Redesigning a nanobody against a Methanosphaera conjugal transfer protein

The starting design was a 125-residue nanobody modelled against a conjugal transfer protein from an unclassified Methanosphaera, possibly just one domain of it. All structures and effects on binding described here came from prediction, with no laboratory testing.

Target sequence: MNSDIINTLFSNIDKIHTTQMGIGRIKRNLKLDLDDGDVVDYCIKRISEYDEVVLKGKNYYIHVDDMIFTVNKNSFTIITAHLK

Starting nanobody: QVQLQESGGGLVQAGGSLRLSCAASGGKASKYKLGWFRQAPGKEREFVAASNPIGDSTYYADSVRGRFTISRDNAKNTVYLEMNSLKPEDTAVYYCAAGYLYRSYSFGPEDFDFWGQGTQVTVSS

Residues are numbered sequentially along each chain, without an antibody numbering scheme. All three binding loops met a largely helical face of the target. In CDR1, Lys28 formed salt bridges with target Asp51 and Asp65, packed against Glu49 and hydrogen-bonded to its backbone. Lys31 lay against target Glu49 and Tyr50, hydrogen-bonding to the latter's backbone, and Tyr32 hydrogen-bonded to Glu49. In CDR2, Ile54 rested on target Ile6, Asn7 and Phe10. In CDR3, Tyr100 covered target Lys45 and Glu49, Leu101 met Phe10, and Tyr102 lay against Ile13, Ile44 and Lys45.

Each candidate was built from, and compared with, the incumbent, the best design so far. Substitutions always refer to the binder.

1. Tyr32→Asn, Ile54→Trp and Tyr102→Met changed the residues touching target Glu49, the Ile6–Asn7–Phe10 patch and the Ile13–Ile44–Lys45 patch, respectively. In a word, the prediction was worse, and by far. The candidate had no reliable pose. Asparagine may have been too short and tryptophan too bulky, but with every loop altered, no single substitution could be blamed.

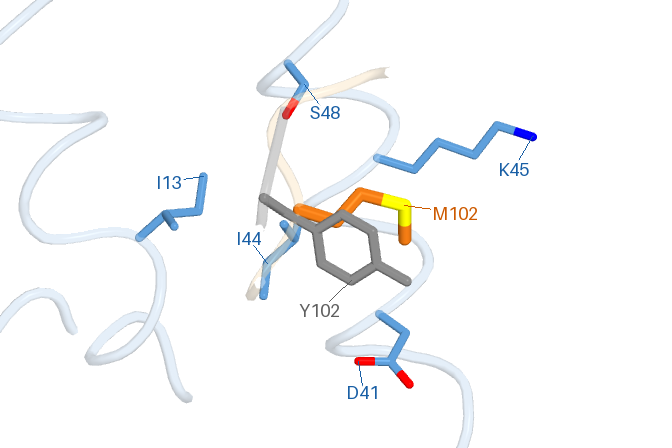
Tyr102→Met near target Ile13, Ile44 and Lys45, with the old side chain gray, the new one orange and target residues blue. In every panel, a dashed line is a polar contact in that particular model; some don't hold up in repeat predictions, and the text doesn't count them.

2. Ile54→Gln and Tyr102→Phe replaced the side chains resting on those same patches around target Phe10 and Ile44. Their effect on binding was evaluated, and the computed call was strongly unfavorable. The complex could not be placed with confidence. Phenylalanine kept the ring and glutamine made a hydrocarbon contact polar, so position 54 seemed the likelier cause.

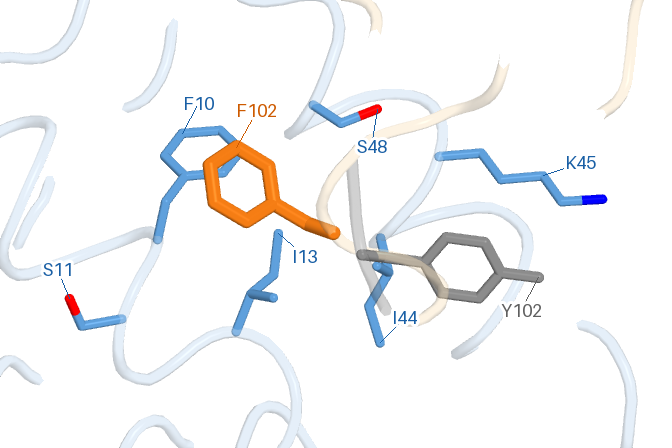
Tyr102→Phe laid onto the earlier design's pose, near target Phe10, Ile13, Ile44 and Lys45.

3. Ile54→Lys changed the contact with target Ile6, Asn7 and Phe10, while Arg103→Asn changed a residue with no steady partner. The predicted outcome was a greatly destabilized complex, with no dependable pose. Putting a charge against a largely nonpolar patch was a plausible reason, though losing the arginine could also have mattered.

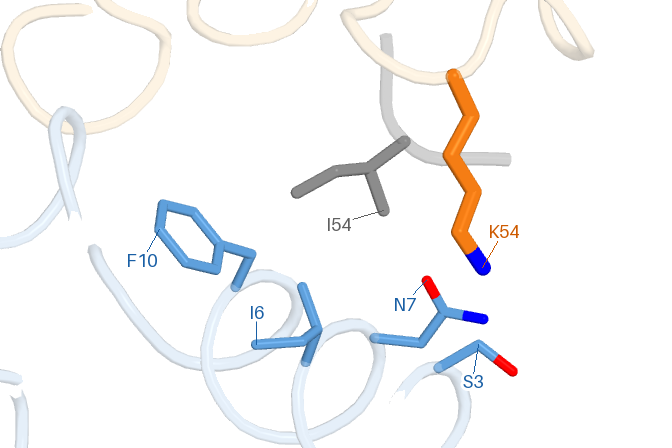
Ile54→Lys laid onto the earlier design's pose, beside target Ile6, Asn7 and Phe10.

4. Gly27→Lys added a side chain where there had been no steady contact, and Leu101→Met altered a partner of target Phe10. The pair was predicted to make a better binder than the incumbent. Lys27 formed a salt bridge with target Asp65, and Met101 stayed on Phe10. Extra positive charge near the acidic residues may have helped, as may methionine's flexible fit against a ring. Both were carried forward.

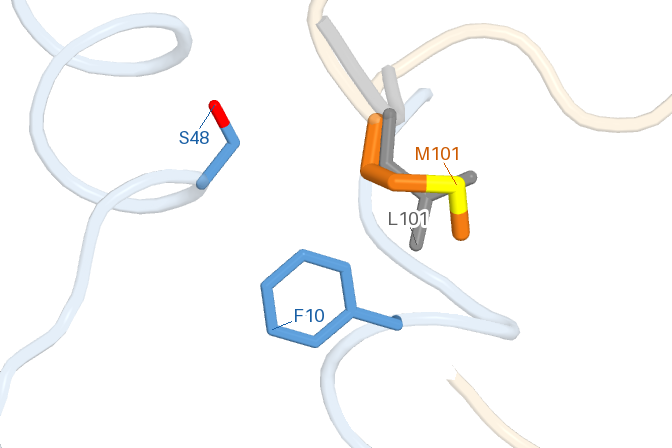
Leu101→Met beside target Phe10 and Ser48.

5. Lys27→Arg changed the new partner of target Asp65, and Ile54→Asp changed the residue on Ile6, Asn7 and Phe10. The one-word forecast was worse. Arg27 preserved the salt bridge, but Asp54 made no lasting contact. The lost packing was the likely cost, since a short carboxylate favors water over a nonpolar surface.

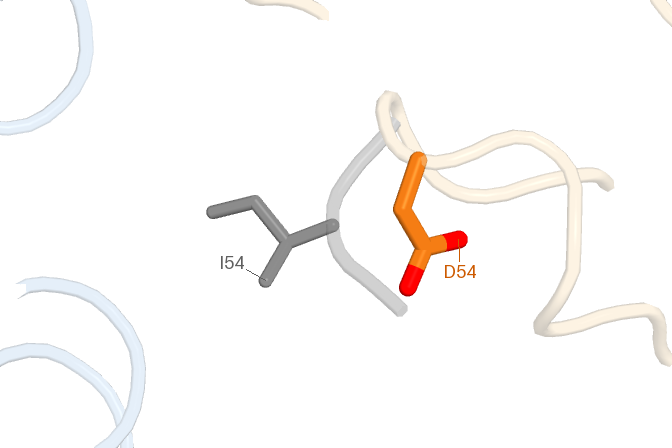
Ile54→Asp with the old binder laid onto the new pose and no target residue near enough to draw.

6. Tyr32→Ile replaced a residue that by now both hydrogen-bonded to and packed against target Glu49, while Ile54→Val shortened the side chain on the Phe10 patch. The computed verdict on binding was heavily unfavorable, and the pose was uncertain. Isoleucine has no side-chain hydrogen-bond donor and valine covers less surface, so both contacts may have weakened.

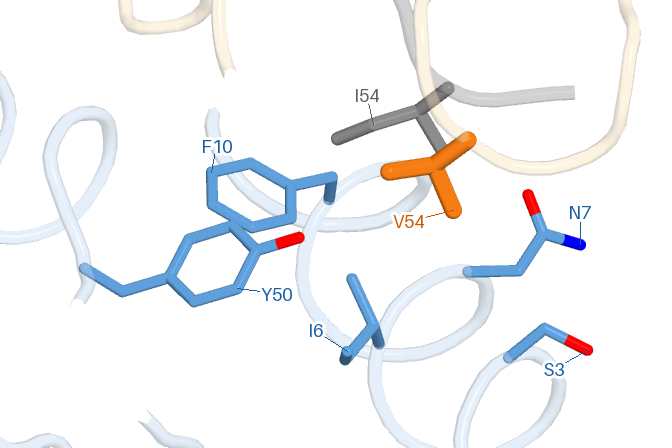
Ile54→Val near target Ile6, Asn7, Phe10 and Tyr50.

7. Lys31→Arg changed the residue against target Glu49 and Tyr50, and Tyr102→Val changed the one against Ile13, Ile44 and Lys45. In the prediction, they stabilized the complex. Arg31 kept the lysine's packing and its hydrogen bond to the Tyr50 backbone, while Val102 held Ile44 and Lys45 but let go of Ile13. The contacts did not explain the gain, though a compact side chain may have seated more easily at 102. Both substitutions joined the incumbent.

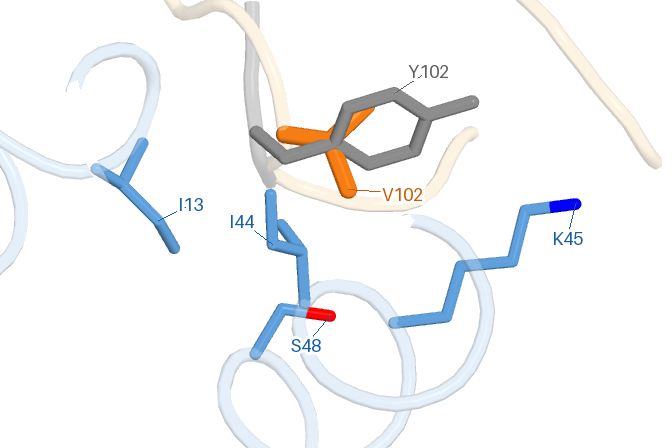
Tyr102→Val among target Ile13, Ile44, Lys45 and Ser48.

8. Lys28→Arg altered the partner of target Glu49, Asp51 and Asp65, Arg31→Asn altered that of Glu49 and Tyr50, and Ser106→Gly changed a position without steady contact. The model rated this a far poorer binder than the incumbent and settled on no pose. Asparagine may have lacked the reach needed at 31, and arginine, despite keeping the charge, may have fitted differently at 28.

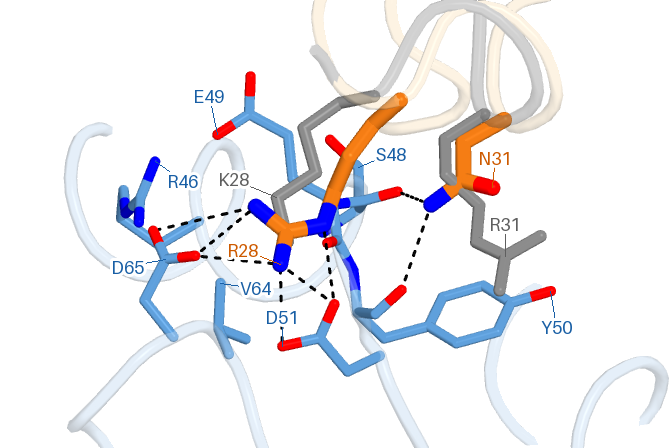
Lys28→Arg and Arg31→Asn near target Glu49, Tyr50, Asp51 and Asp65.

9. Tyr32→Lys and Tyr100→Asp replaced the tyrosines on target Glu49, the second of which also covered Lys45. Summed up briefly, the prediction was much worse. Lys32 formed a salt bridge with Glu49 but sat near Lys45, while Asp100 packed and paired with Lys45 but sat near Glu49. Elsewhere, Ile54 reached target Tyr50 and Arg103 paired with target Asp41. Each introduced charge thus met repulsion as well as attraction, which probably made it a poor exchange for a ring.

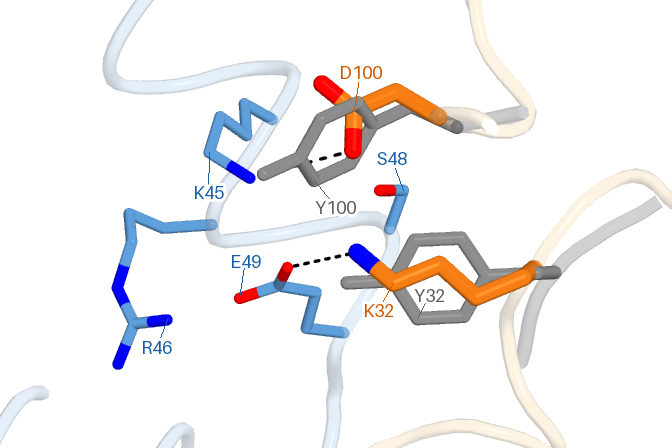
Tyr100→Asp and Tyr32→Lys beside target Lys45 and Glu49.

10. Arg31→Phe changed the contact with target Glu49 and Tyr50, Gly55→Leu enlarged a residue that grazed Asn7, and Tyr100→Phe removed the hydroxyl from the ring over Lys45 and Glu49. For binding, the modelled call was very unfavorable. No trustworthy pose emerged. Phenylalanine offers neither charge nor side-chain hydrogen bonds, which may have suited this polar region badly.

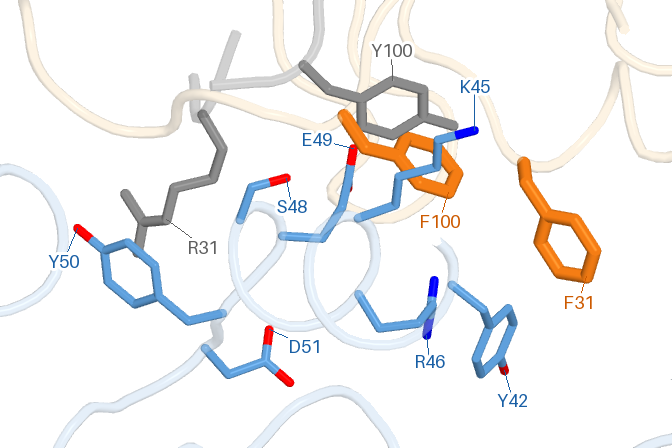
Tyr100→Phe and Arg31→Phe near target Lys45, Glu49 and Tyr50.

11. Tyr32→Ser, Gly55→Leu and Val102→Phe changed the residues on target Glu49, at the edge of Asn7, and on Ile44 and Lys45, respectively. The complex was predicted to be much less stable. Ser32 had no steady partner, Leu55 reached target Phe10, and Phe102 lay on Phe10 and Ser48. The binder shifted: Ile54 left Ile6 and Asn7, Met101 moved from Phe10 to Asp41 and Lys45, and Tyr100 gained a backbone hydrogen bond with Ser48. Crowding at Phe10, along with the lost hold on Glu49, may have displaced it.

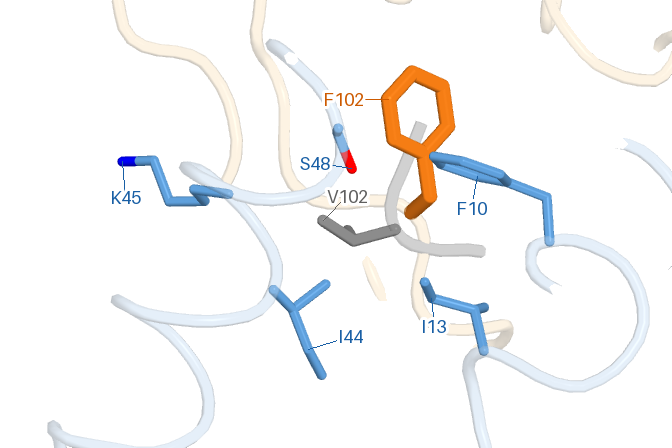
Val102→Phe among target Phe10, Ile44, Lys45 and Ser48.

12. Gly55→Leu again enlarged the residue skimming target Asn7, and Tyr100→Arg replaced the ring over Lys45 and Glu49. Predicted binding was about level with the incumbent, which stayed in place. Leu55 met Phe10, while Arg100 kept the tyrosine's packing and formed a salt bridge with Glu49, despite lying near positive Lys45. Ile54 traded Ile6 and Asn7 for Ser48 and Tyr50, Met101 gained Ile13, and Val102 lost Ile44. Arginine's length and flat tip may have stood in for the ring, with gains and losses roughly cancelling.

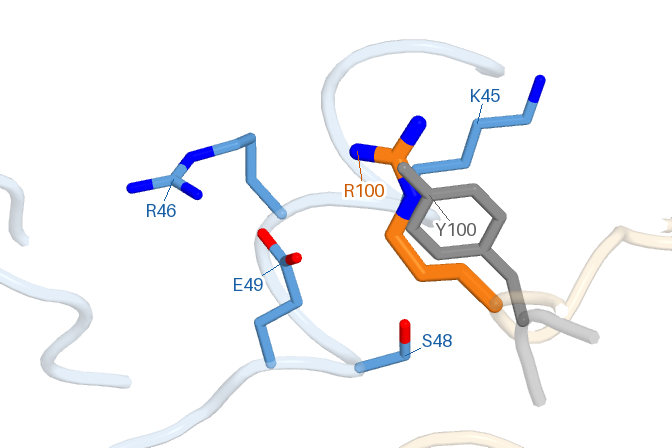
Tyr100→Arg beside target Lys45, Ser48 and Glu49.

13. Lys27→Arg changed a residue that now only brushed target Asp65, and Arg31→Leu changed the one holding Glu49 and Tyr50. The short version of the forecast was far worse. The pose could not be trusted. Arg27 had been compatible with a defined pose in candidate 5, so suspicion fell on Leu31, which lacked a long, positively charged side chain.

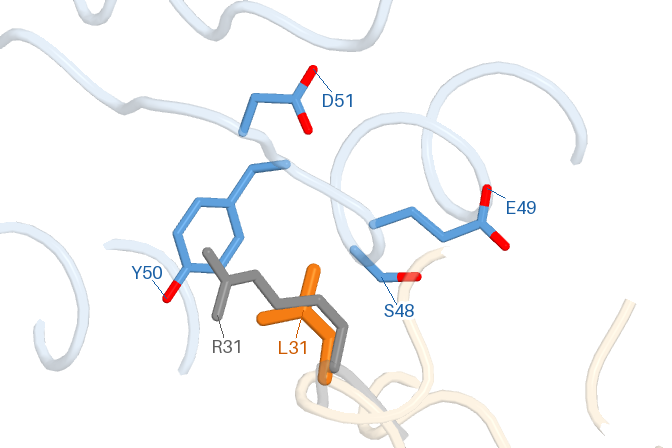
Arg31→Leu laid onto the earlier design's pose, near target Glu49, Tyr50 and Asp51.

14. Tyr32→Arg and Tyr100→Asn replaced both rings at the target's Lys45–Glu49 surface. The computed effect on binding was decidedly unfavorable. Arg32 formed a salt bridge with Glu49, and Asn100 packed on Lys45 while hydrogen-bonding to its backbone and to Ser48. Met101 also gained target Ser48, and Val102 gained Ile13. Neither new residue packed against Glu49, however, suggesting that polar bonds could not make up for that coverage.

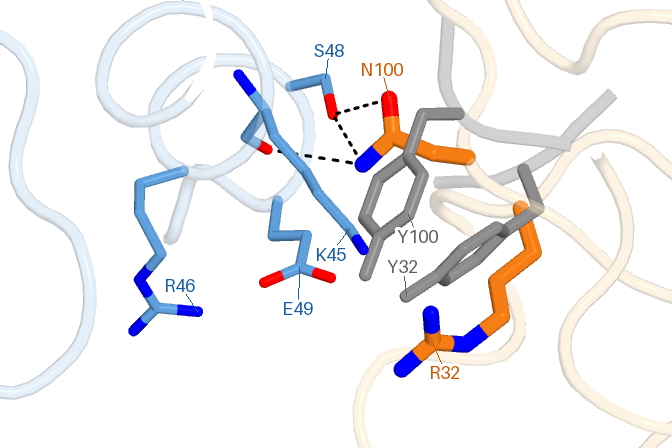
Tyr100→Asn and Tyr32→Arg near target Lys45, Ser48 and Glu49.

15. Gly55→Asp and Arg103→Lys changed residues in glancing contact with target Asn7 and Asp14, respectively, and Tyr105→Gly removed a ring with no steady partner. The modelled outcome was a more stable complex. Asp55 still only grazed Asn7, Lys103 brushed Ile13 and Asp14, and Gly105 had no regular contact. These contacts did not account for the improvement, which might have come from loop shape or overall charge. All three were carried forward.

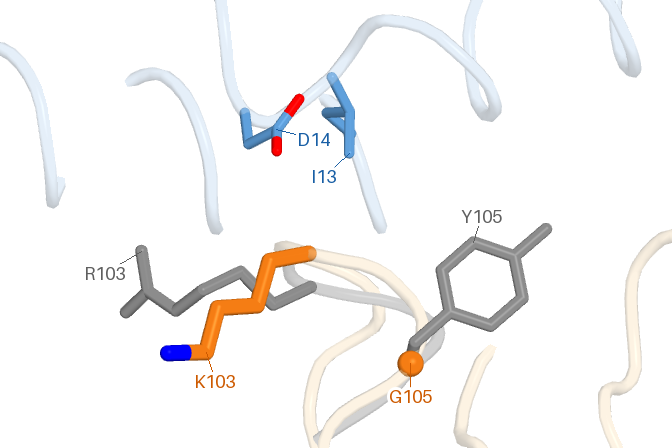
Arg103→Lys and Tyr105→Gly, with target Ile13 and Asp14.

16. Ile54→Thr changed the residue on target Ile6, Asn7 and Phe10, and Val102→Glu changed the one on Ile44 and Lys45. The candidate was expected to bind far less well than the incumbent. Thr54 retained only Phe10, while Glu102 kept Lys45, lost Ile44 and came near the like charge of target Asp41. Reduced nonpolar packing and added repulsion were both plausible costs.

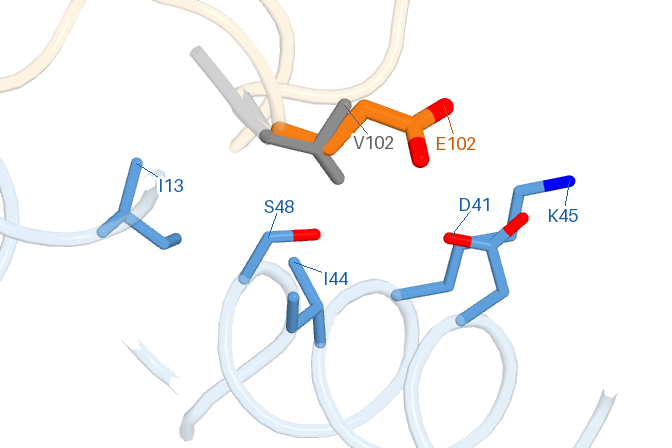
Val102→Glu near target Asp41, Ile44 and Lys45.

17. Tyr100→Ser shrank the side chain over target Lys45 and Glu49, and Met101→Tyr put a ring at the Phe10 contact. Put briefly, the computed result was much worse. Ser100 only skimmed Lys45, Ser48 and Glu49. Tyr101 stayed on Phe10, but Ile54 lost Ile6 and Asn7. Serine was probably too small to cover its site, and the new ring may have nudged Ile54 aside.

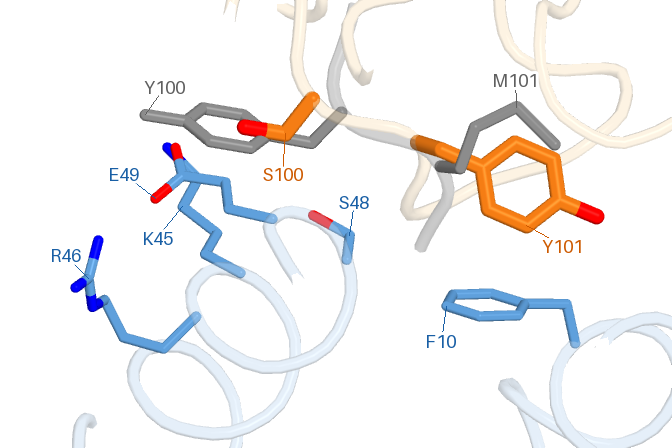
Tyr100→Ser and Met101→Tyr near target Phe10, Lys45 and Glu49.

18. Lys28→Phe replaced the partner of target Glu49, Asp51 and Asp65, Ile54→Val trimmed the contact with the Phe10 patch, and Tyr100→Phe altered the ring over Lys45 and Glu49. The predicted effect on binding was sharply unfavorable, with no credible pose. Phenylalanine could not supply the salt bridges at 28, an obvious suspect, although the other substitutions may have contributed.

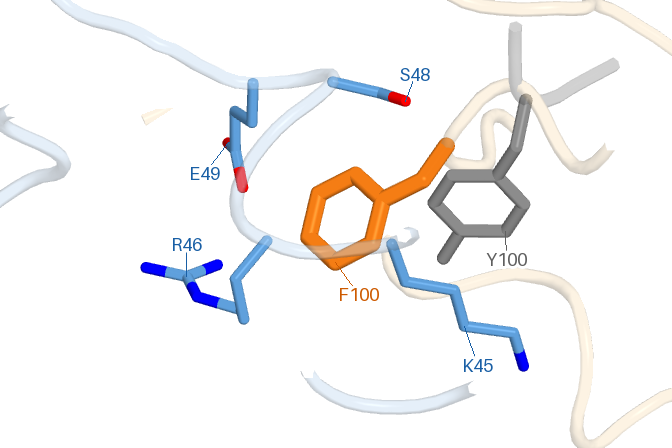
Tyr100→Phe beside target Lys45, Ser48 and Glu49.

The best design overall was candidate 15, carrying Gly27→Lys, Lys31→Arg, Gly55→Asp, Leu101→Met, Tyr102→Val, Arg103→Lys and Tyr105→Gly. It was predicted to bind far better than the starting design, with a confidently modelled interface.

Final nanobody: QVQLQESGGGLVQAGGSLRLSCAASGKKASRYKLGWFRQAPGKEREFVAASNPIDDSTYYADSVRGRFTISRDNAKNTVYLEMNSLKPEDTAVYYCAAGYMVKSGSFGPEDFDFWGQGTQVTVSS

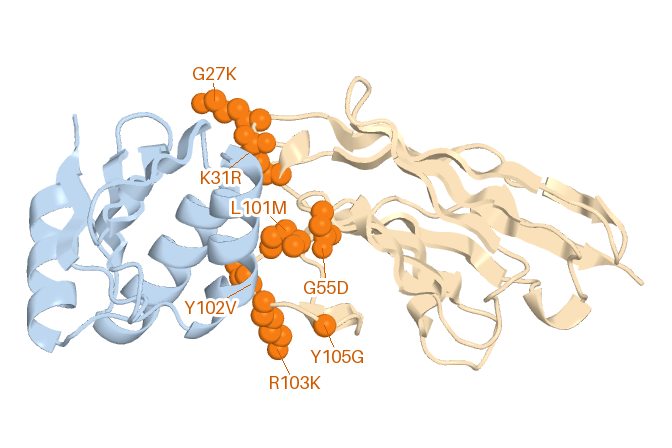
The whole final complex, with the target pale blue, the binder pale orange and side chains that differ from the start as orange spheres.

Binder positions 28, 31, 32, 54 and 100–102 carried the final interface. Because substitutions always came in groups, the preference at each position remained an inference.

Along the target's acidic edge, the predictions favored long, positive side chains: lysine at 28 for Asp51 and Asp65, and arginine or lysine at 31 for Glu49 and the Tyr50 backbone. Around Lys45 and Glu49, they favored broad side chains with polar tips, namely tyrosine at both 32 and 100, although arginine at 100 was tolerated alongside Leu55. On the nonpolar patches, they favored isoleucine at 54, methionine or leucine at 101 against Phe10, and compact valine at 102 against Ile44 and Lys45.

The predictions argued against replacing Lys28, Tyr32 or Ile54, even with close relatives, and against uncharged residues at 31, short ones at 100, and phenylalanine or an acid at 102. They favored preserving the packing on Glu49 and the Phe10 patch over trading it for new salt bridges or hydrogen bonds.